Engineer: The target is the ATP-binding protein of a FeCT-family iron-chelate ABC transporter from Pseudomonadota: MSPWSADDHAIVNQALHDVDATHLSTRAWRSLSGGERQRVHIARALAQRPQILLLDEPTNHLDIQHQLAILKGVQALPVTTLIALHDLNQALTCDRLAVLDRGQLVALGKPLEVLTPQRLQDTFGVQAHYLTDPFDGAQILRLRSH

The starting design is an 82-residue minibinder: MSFQRLVQILEKGPFPFDDDDDDEELLERLISVFGNRRIVRATIVDDDDDDVKVVYEFPDGSRSITRIKKKKNVPVYYLRFR

The predicted pose of the binder on its target:
């Protein structure tokens, strides 16, 4: 039990600000939504000043609004972050993407080079092709079963 | 049954490892953490005798503690969400 220093308070405050959670610091855990709890967990990790943060399914069990909010917040963090996701389209917004199959790394590279239609068929068992979003030019995967 | 995962890498500044060859190997080791599908819960605990500890829980209720020691100023934290 180390006494808190002024530097310790600043680190914790910054971590809470980084995940938009300063208003949650005084609330009871049971009163927090799943998305709010996710942000508090991330803030606690950030307060330890990691250089790399690993987040395993941070959108799990959240509705789409909260999934998007969490991902937007995480993408804005000032720390290198590795994020495991299920959604193929959400996975495209990153610097590099890894594919694991049966626990083994089978691809690592730029998202569009990794998630080819062939790999989606061979590894994920889905037919896919890319479309261009008319609003911002972003690539979108349209998925179909065989 | 196949087990597939997608892992995004969001890079902020230079990758924090010393050597380019060592950087790619260590990155792949970090990615491999996500390949352990038996982990059902992960909790960060305070430092004791190491910089960072992560407690993993498995389906049978057993637990393991994984320590992520600083490696030349590269502390790493892992969080699994339920």
């Amino acid at each position: 039990m180390s006494p808190w220093s002024a530097d310790d308070h600043a680190i914790v405050n910054q971590a809470l600000h980084d995940v938009d959670a300063t208003h949650l610091s005084t609330r009871a855990w049971r009163s927090l939504s799943g998305g709010e709890r996710q942000r508090v967990h991330i803030a606690r990790a950030l307060a330890q000043r990691p250089q790399i943060l690993l987040l395993d399914e941070p959108t799990n069990h959240l509705d789409i609004q909260h999934q998007l909010a969490i991902l937007k917040g995480v993408q804005a963090l000032p720390v290198t972050t590795l994020i495991a996701l299920h959604d193929l389209n959400q996975a495209l917004t990153c610097d590099r993407l890894a594919v694991l199959d049966r626990g083994q790394l089978v691809a690592l590279g730029k998202p569009l080079e990794v998630l080819t239609p062939q790999r989606l068929q061979d590894t994920f068992g889905v037919q896919a092709h890319y479309l261009t979003d008319p609003f911002d030019g972003a690539q979108i995967l349209r998925l179909r079963s065989h | 049954m196949s087990f597939q995962r997608l892992v995004q890498i969001l890079e902020k500044g230079p990758f924090p490892f010393d050597d380019d060859d060592d950087d790619e190997e260590l990155l792949e080791r970090l990615i491999s953490v996500f390949g352990n599908r038996r982990i059902v819960r992960a909790t960060i605990v305070d430092d004791d005798d190491d910089d960072v500890k992560v407690v993993y829980e498995f389906p049978d209720g057993s637990r393991s503690i994984t320590r992520i020691k600083k490696k030349k100023n590269v502390p790493v934290y892992y969080l699994r969400f339920r």

How does it sit?

Analyst: Every structure and binding outcome here is computed rather than measured. The binder's first and fifth strands pair with target strands through backbone hydrogen bonds. Its helix sets I31 against target A98, L100 and L108, and F34 against a patch around target L54 and L82.

Engineer: Label the F3→K, R5→H, L6→Y, E11→L candidate as a binding gain, loss or neutral.

Analyst: A large predicted loss. The pose shifts: on the first strand, Y6 loses leucine's contacts with target L88, A91 and L97, while H5 and L11 take over the partners of binder F3 and I9. The strand apparently slips out of register, though no single mutation can be blamed.

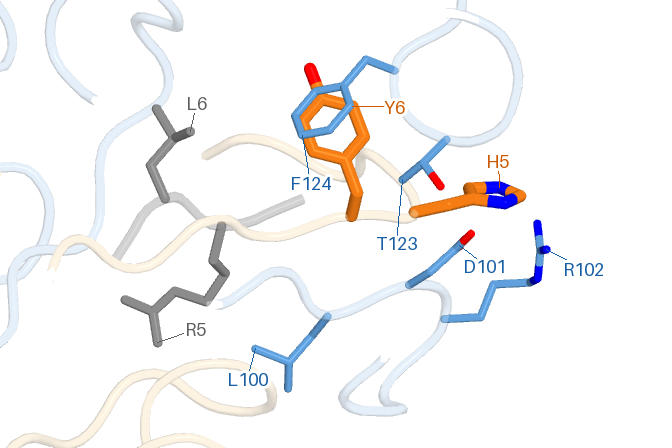
L6→Y and R5→H near target R102 and F124, with the old binder overlaid on the new pose, old side chains gray, new ones orange and target residues blue. Here and below, any dashes link polar atoms that lie close in one sampled model; a bond that most other predictions lack is treated as absent in the text.

Engineer: Would I regret ordering F3→R, V7→L, Q8→H, I9→W?

Analyst: Probably; predicted binding gets far worse. No reliable pose emerges to explain why, though larger side chains may crowd the first strand where it meets target L82 and I83.

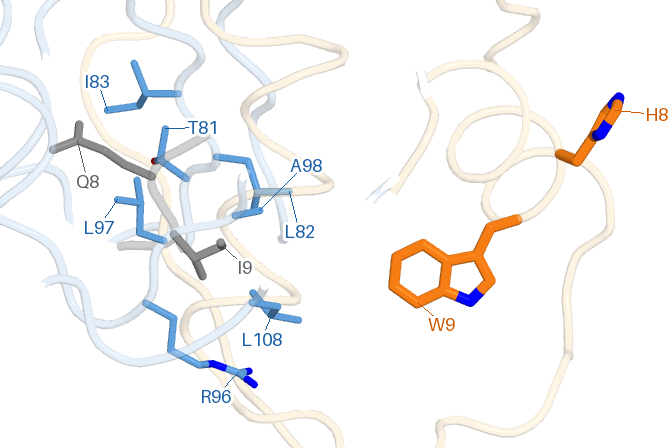
Q8→H and I9→W overlaid on the earlier pose, near target L82, I83 and R96.

Engineer: Categorise Q4→I, Q8→L, K12→Y, F15→E: affinity-enhancing, reducing or neutral.

Analyst: Neutral, as modelled. Binder L8 loses glutamine's side-chain hydrogen bonds but keeps its strand pairing and adds target L97. Loop residue Y12 loses bonds to target Q75 and L77. Extra hydrophobic packing may offset these losses.

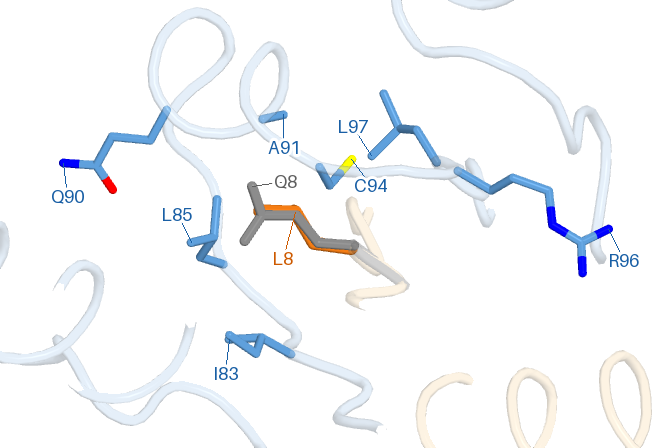
Q8→L among target L85, A91, C94 and L97.

Engineer: Would Q4→P with L79→V help or hurt?

Analyst: Neither, the predictions say. Binder P4 loses a hydrogen bond to target T123. On the fifth strand, the shorter valine no longer reaches target I42 and A45 but keeps its backbone pairing, which may matter more.

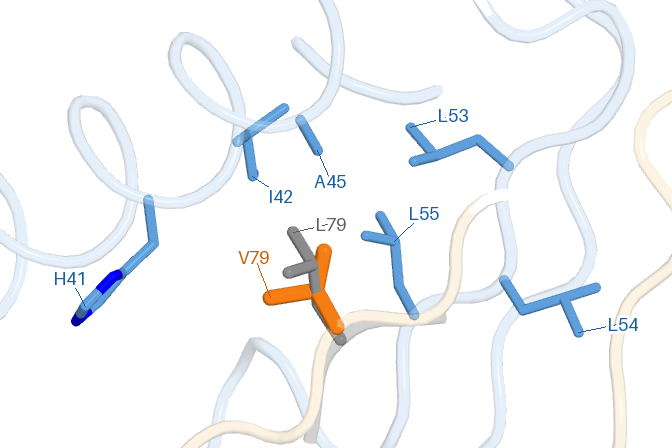
L79→V near target I42, A45 and L55.

Engineer: Does R5→F with I31→D leave affinity intact?

Analyst: No, predicted affinity drops sharply, and the binder's placement becomes uncertain. Its R5 had salt bridges to target D56 and E57, while I31 faced hydrophobic residues. Burying aspartate there is plausibly costly, but neither mutation is isolated.

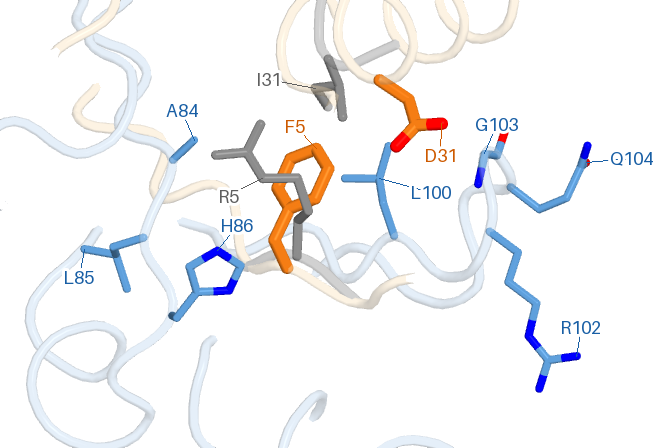
R5→F and I31→D with target A84, L100 and R102.

Engineer: Gain, loss or neutral for Q4→P, Q8→M, E28→R, L79→V?

Analyst: Predicted neutral, so the starting design remains the current lead. Binder M8 keeps glutamine's packing without its side-chain hydrogen bonds, and helix position 28 touches target L105 with either charge.

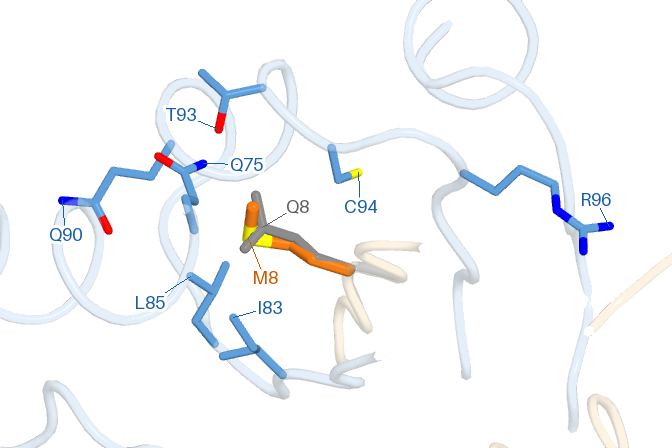
Q8→M beside target L85, Q90 and C94.

Engineer: Is L10→H, F15→Y, Y77→E, Y78→F something I'd regret ordering?

Analyst: No, predicted binding improves, and all four carry forward in the current lead. Binder F15 only grazed target T80; Y15 rests against it and hydrogen-bonds to target R96. Binder H10 and E77 keep their predecessors' contacts, while F78 loses the hydroxyl's bond to target D56. The new loop contacts may help, but the credit belongs to the set.

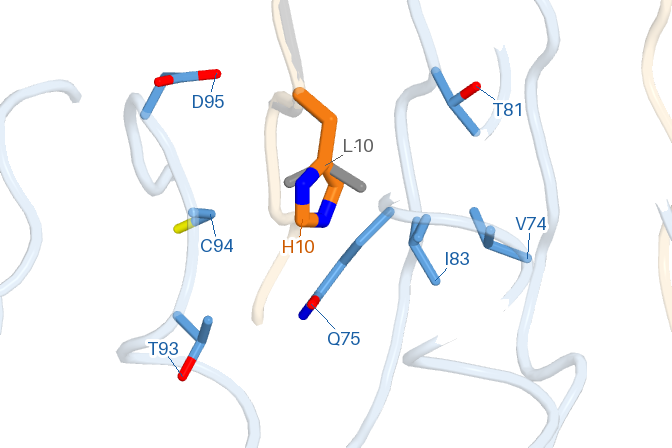
L10→H near target Q75, I83 and C94.

Engineer: How would you categorise L6→A, P16→Q, V74→P, L79→V?

Analyst: Affinity-neutral in the predictions. Binder A6 gives up extensive packing around target L88, L97 and F124, keeping only its backbone bond to L85. Binder P74 adds target Q51, but the contacts don't explain why that cavity is tolerated.

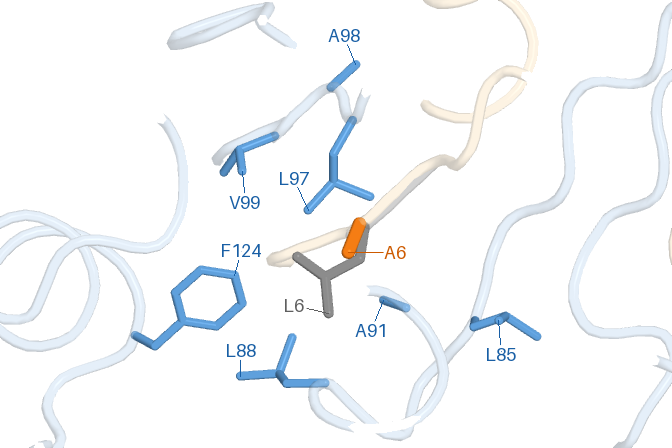
L6→A facing target L88, L97 and F124.

Engineer: Would S2→R, P14→N, I31→L, L79→V help or hurt the interaction?

Analyst: Help, as computed, and this becomes the current lead. Unlike proline, loop residue N14 has a side-chain amide, which hydrogen-bonds to target Q51 and T80. Binder L31 trades target L100 and L108 for L82 and L105, R2 makes no lasting contact, and Y15 loses its bond to target R96. Loop anchoring or helix repacking could be responsible.

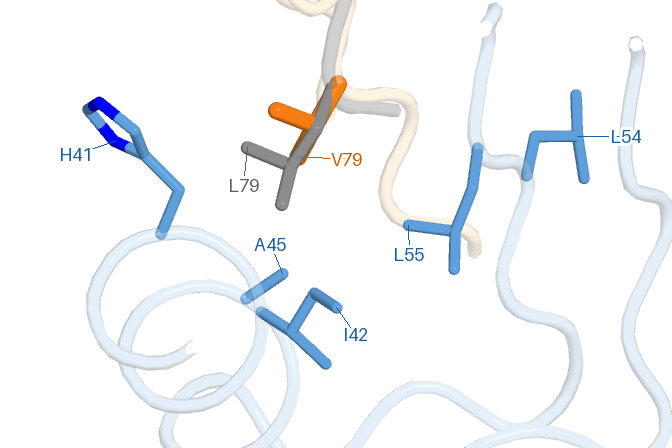
L79→V beside target H41, I42, A45 and L55.

Engineer: Does affinity survive N14→L, Y15→M, L27→M, R41→H?

Analyst: Yes, predicted affinity is about the same. Binder L14 loses asparagine's hydrogen bonds, so those seem dispensable here. Replacing binder R41, on the second strand, removes a positive charge near target R44, which may compensate.

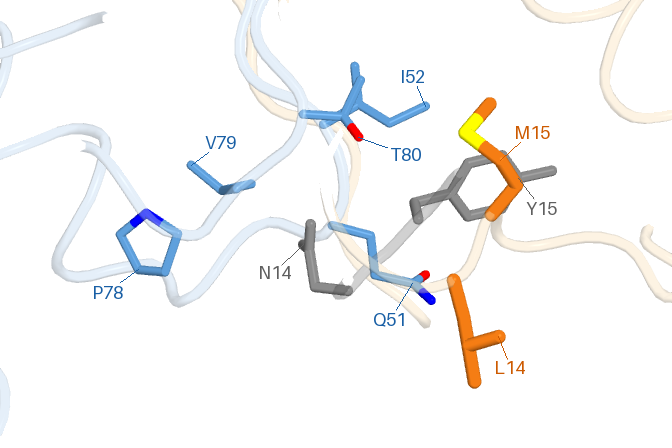
Y15→M and N14→L near target Q51, I52 and T80.

Engineer: Label E11→D, F34→D, E77→M, F78→Y as gain, loss or neutral.

Analyst: A heavy predicted loss. Binder D34 abandons the patch around target L54 and L82, and the shorter D11 loses the salt bridge to target R96. These are the likelier causes, since binder M77 keeps its contacts and Y78 restores a starting residue.

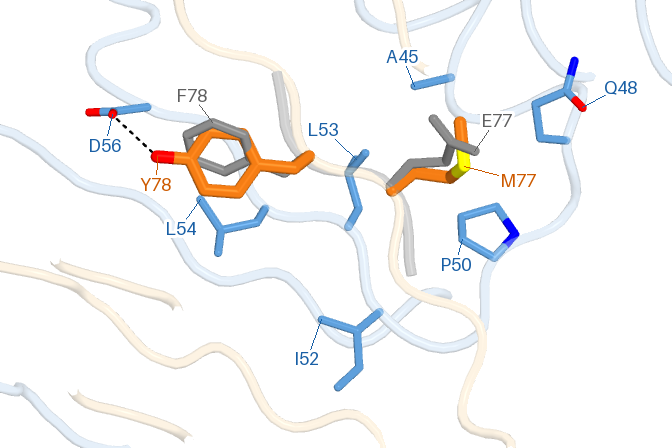
E77→M and F78→Y along target A45, P50, L54 and D56.

Engineer: Would I regret Q4→N, K12→W, L26→Y, P75→M?

Analyst: Probably; expected binding is much worse. Binder W12 loses lysine's bonds to the target backbone at Q75 and L77, and nearby binder N14 loses contacts too. Similar losses were tolerated earlier, so the contacts leave this unexplained.

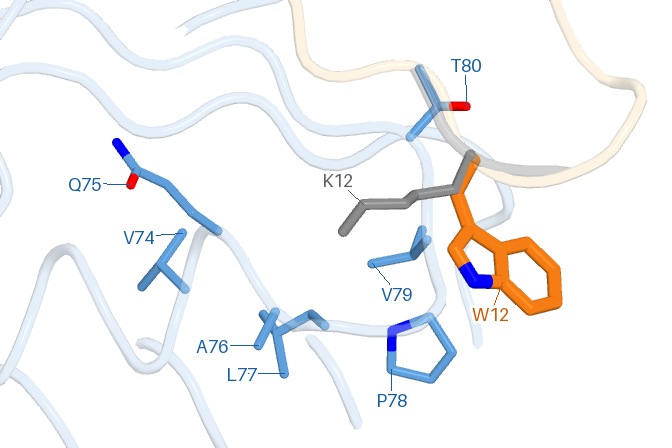
K12→W beside target Q75, L77 and P78.

Engineer: Categorise L6→M, E11→H, Y15→G, V79→A.

Analyst: Strongly affinity-reducing, by prediction. Binder M6 still occupies its pocket and A79 still pairs, but H11 loses the salt bridge to target R96, and G15 loses packing against target Q51 and I52. Together those may loosen the loop.

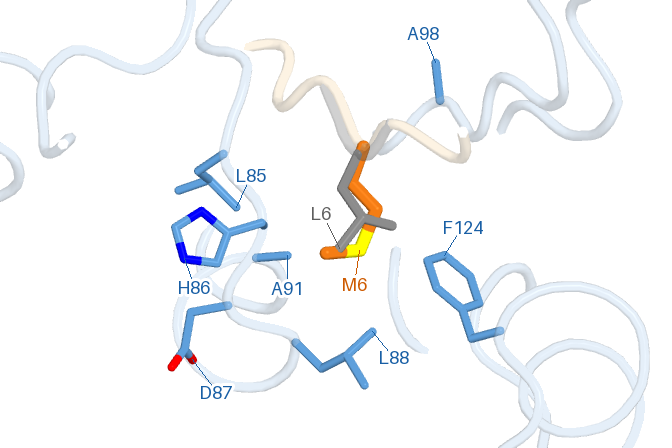
L6→M among target H86, L88, A91 and F124.

Engineer: Does Y15→M with R80→Y help or hurt?

Analyst: It hurts predicted binding considerably. Binder M15 keeps tyrosine's contacts and appeared in a neutral candidate. Suspicion falls on the fifth strand, where uncharged Y80 still touches target D56 but cannot replace arginine's salt bridge.

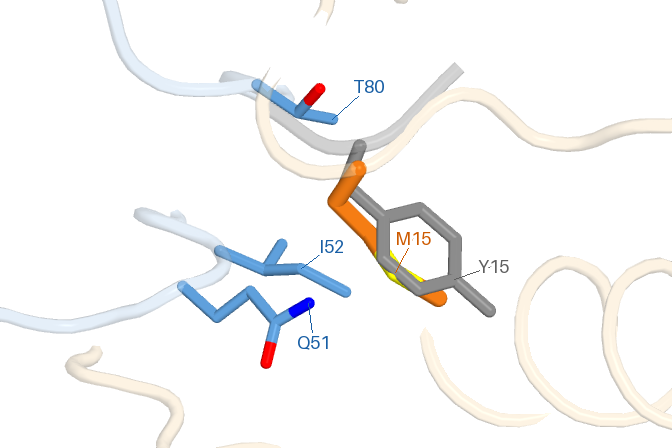
Y15→M near target Q51, I52 and T80.

Engineer: Does L6→F, H10→E, F34→A, F78→N leave affinity intact?

Analyst: No, modelled affinity falls steeply. Binder A34 only brushes target L54 and N78 disengages, so lost aromatic cover is a plausible cause. Binder E10 also loses target I83 and C94, and F6 repacks its pocket, so the blame may be shared.

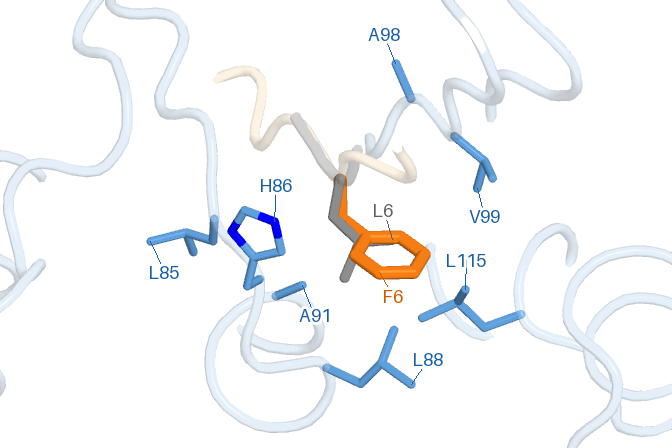
L6→F among target L88, V99 and L115.

Engineer: Gain, loss or neutral for R5→M with A42→V?

Analyst: A predicted gain, making this the current lead. Binder M5 gives up the salt bridge to target D56, packs against A84 and keeps its backbone bond to L100. Binder V42, on the second strand, just reaches target L54. Nonpolar side chains may suit this surface better, though neither mutation is tested alone.

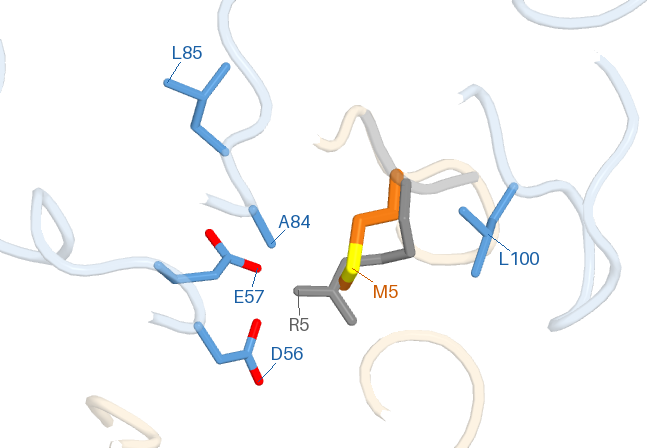
R5→M near target D56, A84 and L100.

Engineer: Which design is best overall?

Analyst: That one, predicted to bind far better than the start. It carries S2→R, R5→M, L10→H, P14→N, F15→Y, I31→L, A42→V, Y77→E, Y78→F and L79→V: MRFQMLVQIHEKGNYPFDDDDDDEELLERLLSVFGNRRIVRVTIVDDDDDDVKVVYEFPDGSRSITRIKKKKNVPVEFVRFR

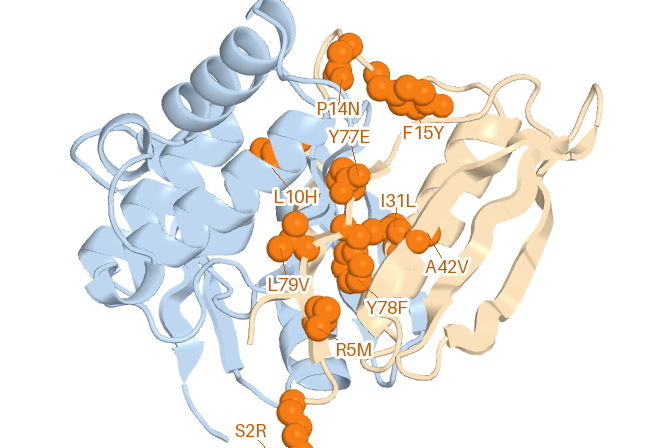
The final complex, with the target pale blue, the binder pale orange and side chains that differ from the start as orange spheres.

Engineer: What does this target want from a binder?

Analyst: The predictions favor backbone pairing along binder positions 5–10 and 75–81, with hydrophobic M5, L31, F34 and F78 covering the surface around target L54, L82 and A84. They also favor binder E11 opposite target R96, binder R80 opposite target D56, and a sizeable side chain at 15. Binder position 8 accepts leucine or methionine, and 79 accepts valine.

They disfavor aspartate at binder 31 or 34, stripping the aromatic rings from 34 and 78, losing the salt bridges at 11 or 80, and enlarging several first-strand residues together. Because the mutations came in groups, each preference remains an inference.